User: The target is the ribonuclease P protein component from a Clostridiales bacterium: MQQQYRIRKNGHFRFVYRRGKHASGKLIRLHYVKARRIQVGFSVSRQVGGAVTRNLVKRRLRESFRHLIPDVKGGHYVFTANPASALASYQELSNQMRALLSRVDALKGAP

My starting design is a 73-residue minibinder: SRAFREYLRAVRRAARRSRAGTITEDDFDDFWAWYIELYDALLDDPRLAPYVPALERFHDRESRRFDRALRAQ

Computed backbone of the complex, before any changes:
Amino acid sequence: MQQQYRIRKNGHFRFVYRRGKHASGKLIRLHYVKARRIQVGFSVSRQVGGAVTRNLVKRRLRESFRHLIPDVKGGHYVFTANPASALASYQELSNQMRALLSRVDALKGAP
Amino acid sequence: SRAFREYLRAVRRAARRSRAGTITEDDFDDFWAWYIELYDALLDDPRLAPYVPALERFHDRESRRFDRALRAQ
Repeated sequence: MQQQYRIRKNGHFRFVYRRGKHASGKLIRLHYVKARRIQVGFSVSRQVGGAVTRNLVKRRLRESFRHLIPDVKGGHYVFTANPASALASYQELSNQMRALLSRVDALKGAP
Repeated sequence: SRAFREYLRAVRRAARRSRAGTITEDDFDDFWAWYIELYDALLDDPRLAPYVPALERFHDRESRRFDRALRAQ
């Protein structure tokens, strides 16, 4: 994922958590703030596992969102992985991600 | 522009309250909310879009300062 899309600052994460619309599923949670540019952050709970496991889950979330960028509205997105995500398939993570995006009205509609 | 005036107002309030040890989570959130409005407004005007990198640097510096003040209280 290109560096220009990444949220990297704790203050930015905090803002999205506090002011964002949110939706939760078994595997991941989403907070979303409408804005012109796409920015995305990924957080993985320590309860998910050790550093290797958390990094793998984070990479899979990042890859899943990268494929959805053409389909999403502008805004700041924070995805948080729940412990169950460590055991989920890529397809399960991707499917839930799309469902959460729909629930917060972040998917582009028909023209 | 309204976004510029409101951002500056939010920055001044957060700075004042940071110095006084009274900055709140809402002050920080308002500072960010107006940053996003101003950022988008600058991008919409080709004459102003070149100033986005400067806004980013200023906002990042102030965000670190205000975040530190919040944690210290």

Where does it sit?

Model: Binder helices 2 and 3 cover a positively charged target surface: a helix bearing Gly11, His12, Arg14, Phe15, Arg18 and Arg19, strand residues Val33, Lys34 and His76, and loop residues Lys9, Ala35, Arg36 and Arg37. All structures and binding changes here are computed, not measured.

User: Binder Glu25 forms a salt bridge with target Arg14 and rests against Arg18. So if I introduce E25L, does binding go down?

Model: No, predicted binding rises sharply, making this the baseline. Leu25 lies against both arginines, whose hydrocarbon stems probably suit its branched, nonpolar shape.

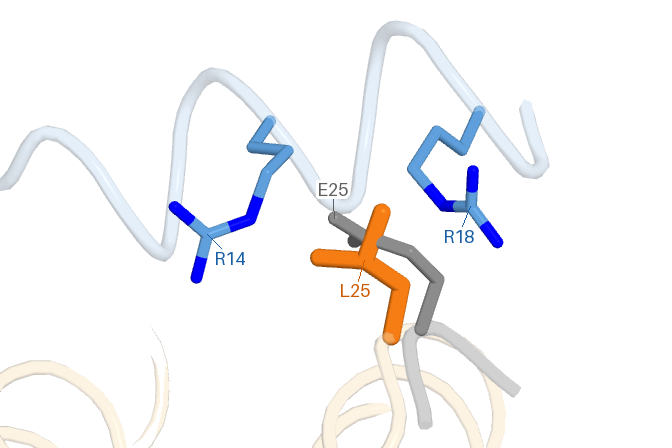
E25L is shown beside target Arg14 and Arg18, with the old side chain gray, the new one orange and target residues blue. In every panel, a dashed line is a polar contact in that particular model; the text follows the consensus of the predictions, so the two can differ.

User: Binder Leu70 only grazes target Arg14. Any binding penalty from L70E?

Model: Yes, a large predicted penalty. Glu70 pairs with Arg14 and binder Trp32 gains contact with target Gly11, but binder Phe28 loses both Gly11 and Arg14. The salt bridge may come at the expense of better packing.

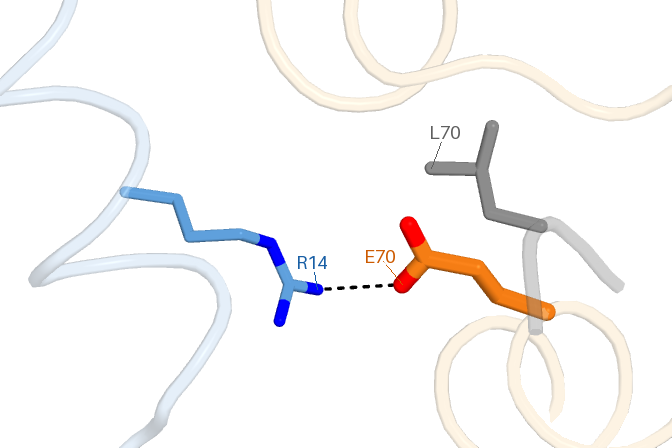
L70E is shown with target Arg14.

User: Binder Arg64 sits near target Lys9, another positive charge. Where does R64Q land relative to the baseline?

Model: Far below it in the predictions. Gln64 hardly reaches Lys9, and binder Asp29 loses its salt bridge to target Arg19. That loss may outweigh any relief from repulsion.

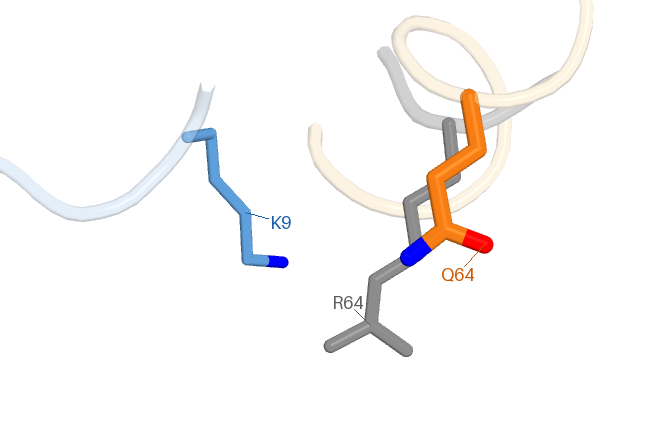
R64Q is shown with target Lys9.

User: Binder Asp29 touches target Phe15 and forms salt bridges with Arg18 and Arg19. Is binding gained or reduced with D29E?

Model: Greatly reduced, as modelled, and no reliable bound arrangement emerges. The charge is unchanged, so the extra length probably fits poorly.

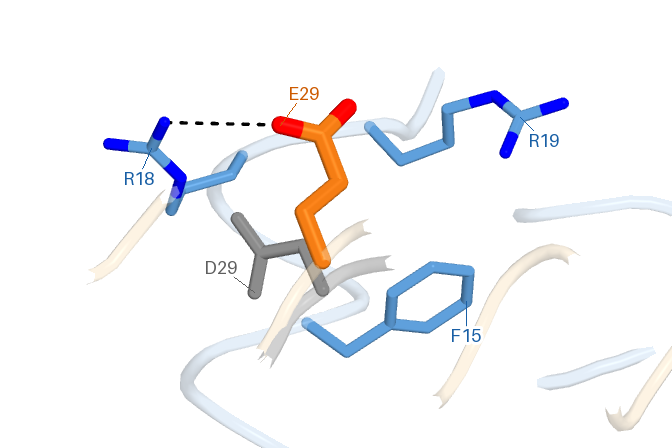
D29E is shown with target Phe15, Arg18 and Arg19.

User: Binder Leu43 leans on target Arg37. If I introduce L43Q, does binding go down?

Model: Yes, predicted binding drops steeply. The binder's placement becomes uncertain, but polar glutamine is plausibly a poorer partner for the arginine's stem.

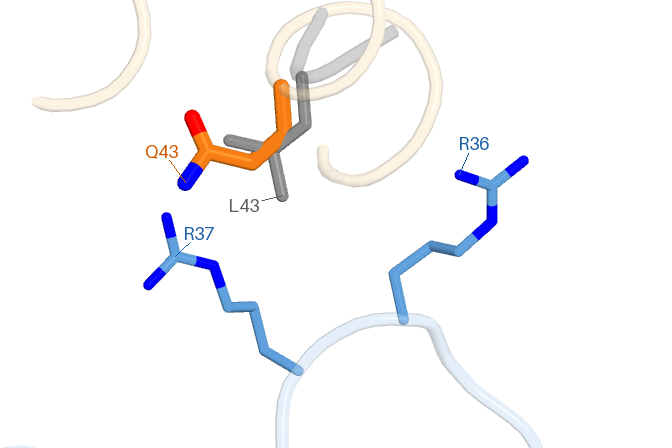
L43Q is overlaid on the baseline's pose beside target Arg36 and Arg37.

User: Binder Asp40 lies against target Arg36 and hydrogen-bonds to its backbone. Any penalty from D40L?

Model: Yes, a heavy one is predicted, with no dependable structure for the complex. Leucine's side chain cannot make that hydrogen bond, which may anchor the target loop.

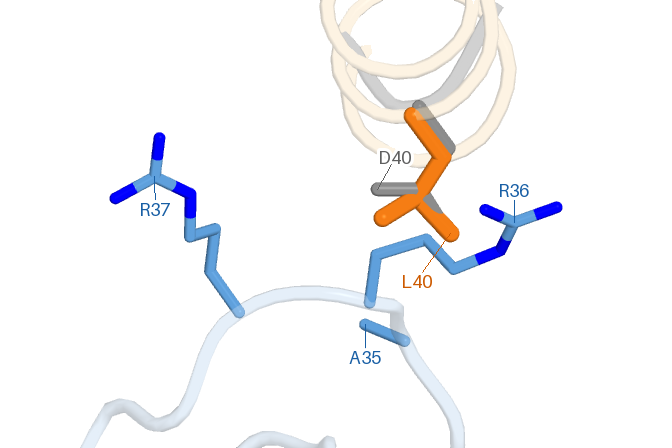
D40L is overlaid on the baseline's pose beside target Ala35, Arg36 and Arg37.

User: Back to binder Asp29, beside target Phe15, Arg18 and Arg19. Where does D29A land against the baseline?

Model: Far below it, by prediction. The new contacts are uncertain, but alanine cannot form either salt bridge, a likely cause.

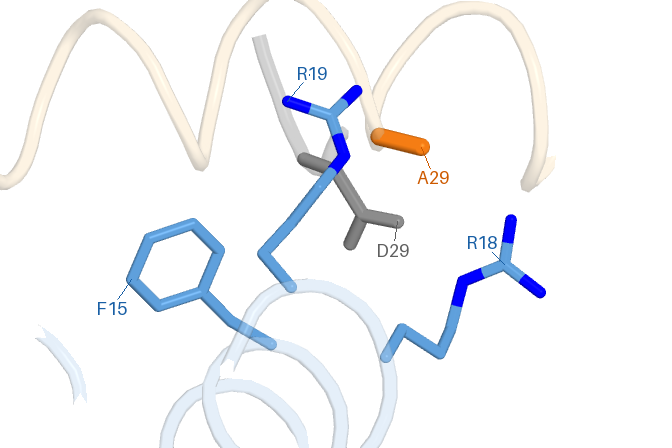
D29A is overlaid on the baseline's pose beside target Phe15, Arg18 and Arg19.

User: Is binding gained or reduced with L70D, replacing the binder leucine that brushes target Arg14?

Model: Predicted binding is much reduced, and the docking is unclear. Both acids fare badly here, suggesting that leucine supports the binder's own packing or helix despite its slight contact with the target.

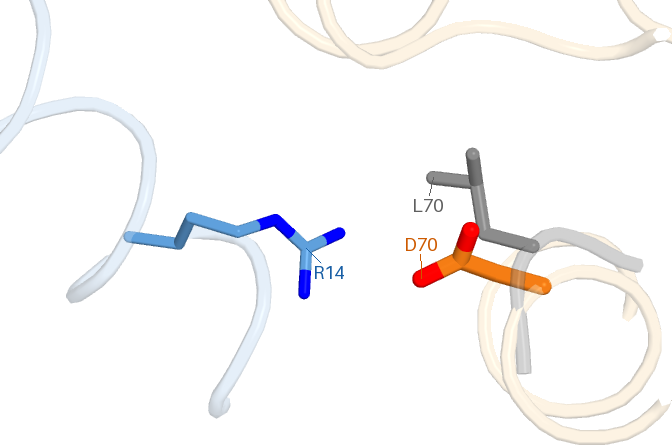
L70D appears beside target Arg14.

User: If I introduce D29Q, putting an amide where the binder's aspartate pairs with target Arg18 and Arg19, does binding go down?

Model: Yes, computed binding falls a long way, leaving no trustworthy pose. Together, the mutations here suggest that both negative charge and short reach matter.

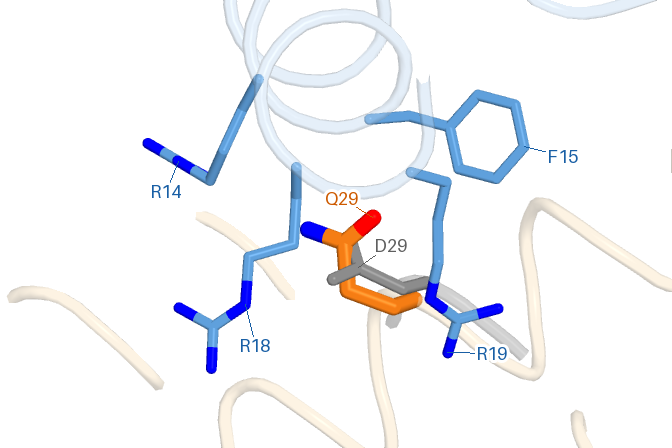
D29Q appears beside target Arg14, Phe15, Arg18 and Arg19.

User: Any penalty from D40A, which trims the binder side chain that hydrogen-bonds to target Arg36's backbone?

Model: Yes, a large one is expected, and the binder cannot be placed with confidence. Small alanine and bulky leucine both do poorly, pointing to the missing carboxylate more than to size.

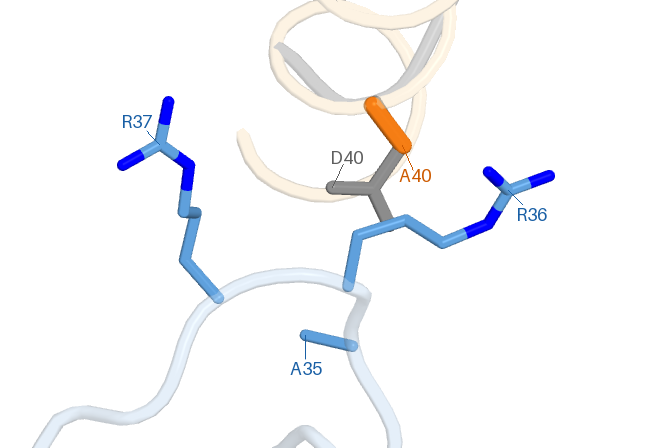
D40A is overlaid on the baseline's pose near target Ala35, Arg36 and Arg37.

User: Binder Asp44 makes a salt bridge with target Arg36. Where does D44N land relative to the baseline?

Model: Far below it, as computed. Asn44 touches and hydrogen-bonds to Arg36, while binder Phe28 loses target Arg14 and binder Leu43 loses target Arg37. A neutral hydrogen bond seems a poor substitute for the charge pair.

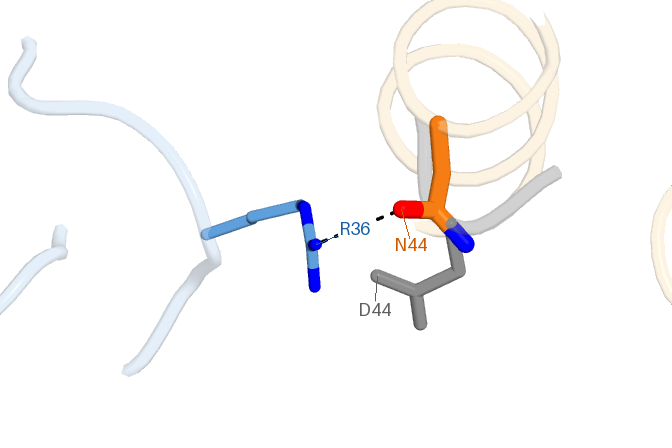
D44N appears beside target Arg36.

User: Binder Trp32 nestles against target His12 and Phe15. Is binding gained or reduced with W32R?

Model: Sharply reduced in the predictions, with no clear binding mode. The mutation removes a broad aromatic face and brings positive charge to an already positive surface; either could hurt.

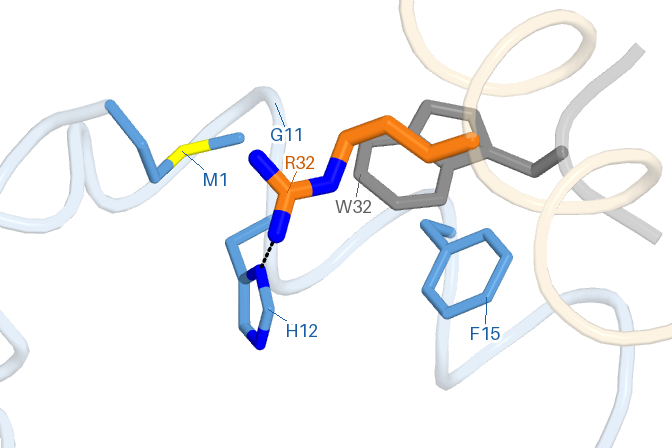
W32R appears with target Met1, Gly11, His12 and Phe15.

User: Binder Ile36 contacts target Phe15, Ala35 and His76. So if I introduce I36V, does binding go down?

Model: Yes, modelled binding drops greatly, and the complex's geometry is uncertain. Valine is just one carbon smaller, so this patch may need to be filled snugly.

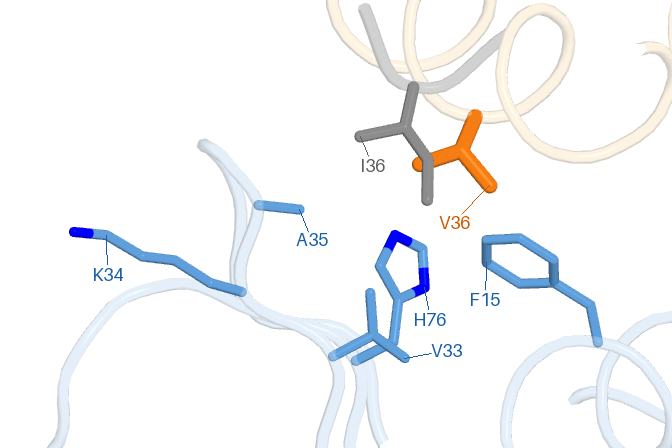
I36V appears with target Phe15, Val33, Lys34, Ala35 and His76.

User: Binder Phe28 rests on target Gly11 and Arg14. Any binding penalty from F28W?

Model: Yes, a large predicted one. Trp28 keeps both contacts and adds a hydrogen bond to Gly11's backbone, so the contacts don't explain this step.

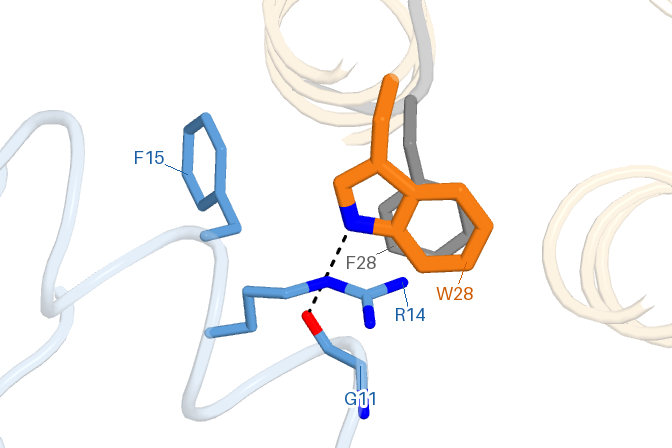
F28W appears with target Gly11, Arg14 and Phe15.

User: Binder Asp67 forms a salt bridge with target Arg14. Where does D67I land against the baseline?

Model: It is predicted far below, without a reliable docked structure. Isoleucine gives up a charge pair that may hold Arg14 in place for binder Leu25 and Phe28.

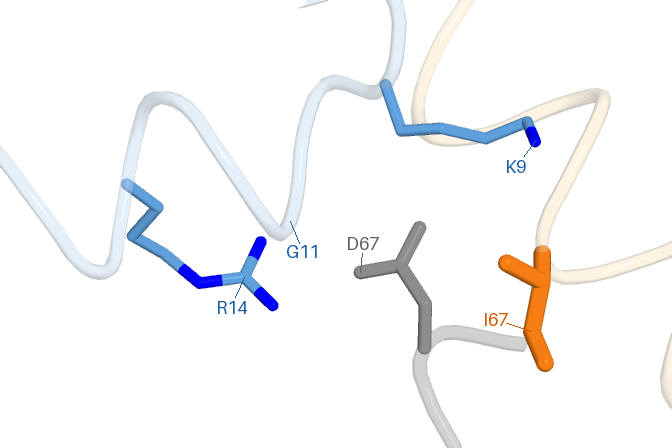
D67I is overlaid on the baseline's pose near target Lys9, Gly11 and Arg14.

User: Binder Asp60 pairs with the charge of target Lys9. Is binding gained or reduced with D60Y?

Model: Strongly reduced, by prediction. Tyr60 lies along Lys9 and hydrogen-bonds to target His12, while binder Leu43 loses target Arg37. The new contacts apparently cannot make up for the salt bridge and that packing.

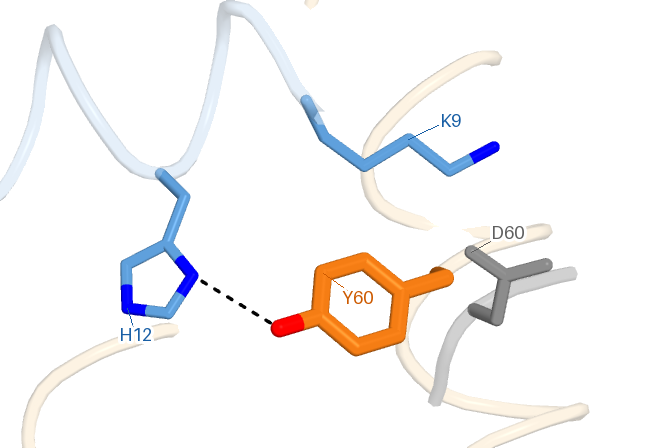
D60Y is shown with target Lys9 and His12.

User: Binder Leu25 sits against target Arg14 and Arg18. If I introduce L25M, does binding go down?

Model: Yes, predicted binding drops sharply. Met25 touches the same arginines, so the contacts offer no explanation. Perhaps the more flexible methionine pays more to settle into place.

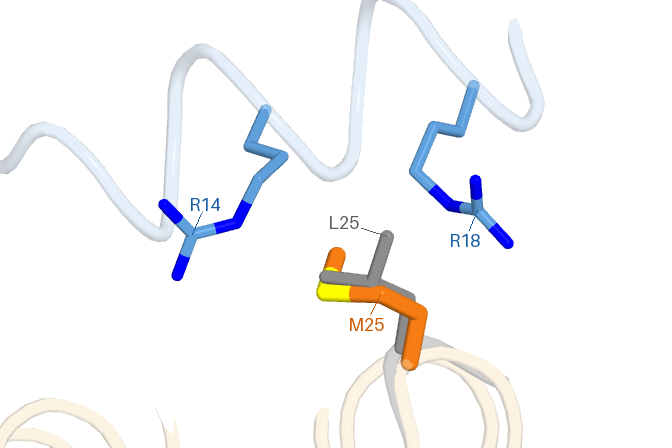
L25M is shown with target Arg14 and Arg18.

User: Binder Ser63, on helix 3, has no consistent contact with the target. Any penalty from S63E?

Model: None; it's a predicted bonus, and the mutation joins the baseline. Glu63 only skims target Lys9, Gly11 and His12, and binder Phe28 loses target Arg14. Attraction to the positive surface is a likelier reason than packing.

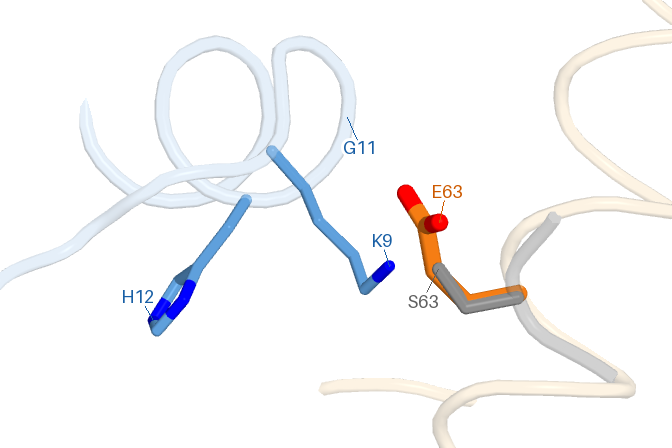
S63E is shown with target Lys9, Gly11 and His12.

User: Which design comes out best overall?

Model: E25L/S63E, predicted to bind far better than the start: SRAFREYLRAVRRAARRSRAGTITLDDFDDFWAWYIELYDALLDDPRLAPYVPALERFHDREERRFDRALRAQ

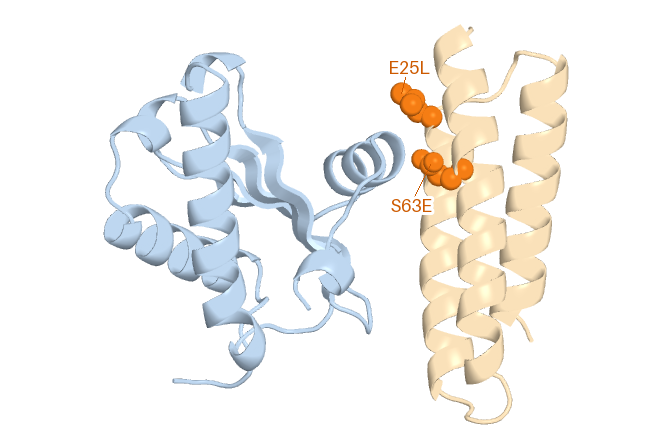
The final complex shows the target in pale blue and the binder in pale orange, with the changed side chains as orange spheres.

User: What does this target want from a binder?

Model: The predictions favor close nonpolar packing surrounded by well-placed acids. On binder helix 2, aromatic Trp32 and snugly fitting Ile36 cover target Phe15, Phe28 covers target Gly11, and Leu25 lies against target Arg14 and Arg18.

Around them, the predictions favor binder aspartates: Asp29 for target Arg18 and Arg19, Asp40 and Asp44 for target Arg36, Asp60 for target Lys9, and Asp67 for target Arg14. Binder Glu63 adds negative charge nearby. Binder Asp26 and Asp30 also form salt bridges, though no step tests them.

The predictions argue against neutralizing the tested aspartates, lengthening Asp29, or swapping the packing residues even for close relatives. They also favor keeping binder Leu43, Arg64 and Leu70, however dispensable their contacts look. Negative charge is favored only in the right places: at binder positions 25 and 70, leucine does better than an acid.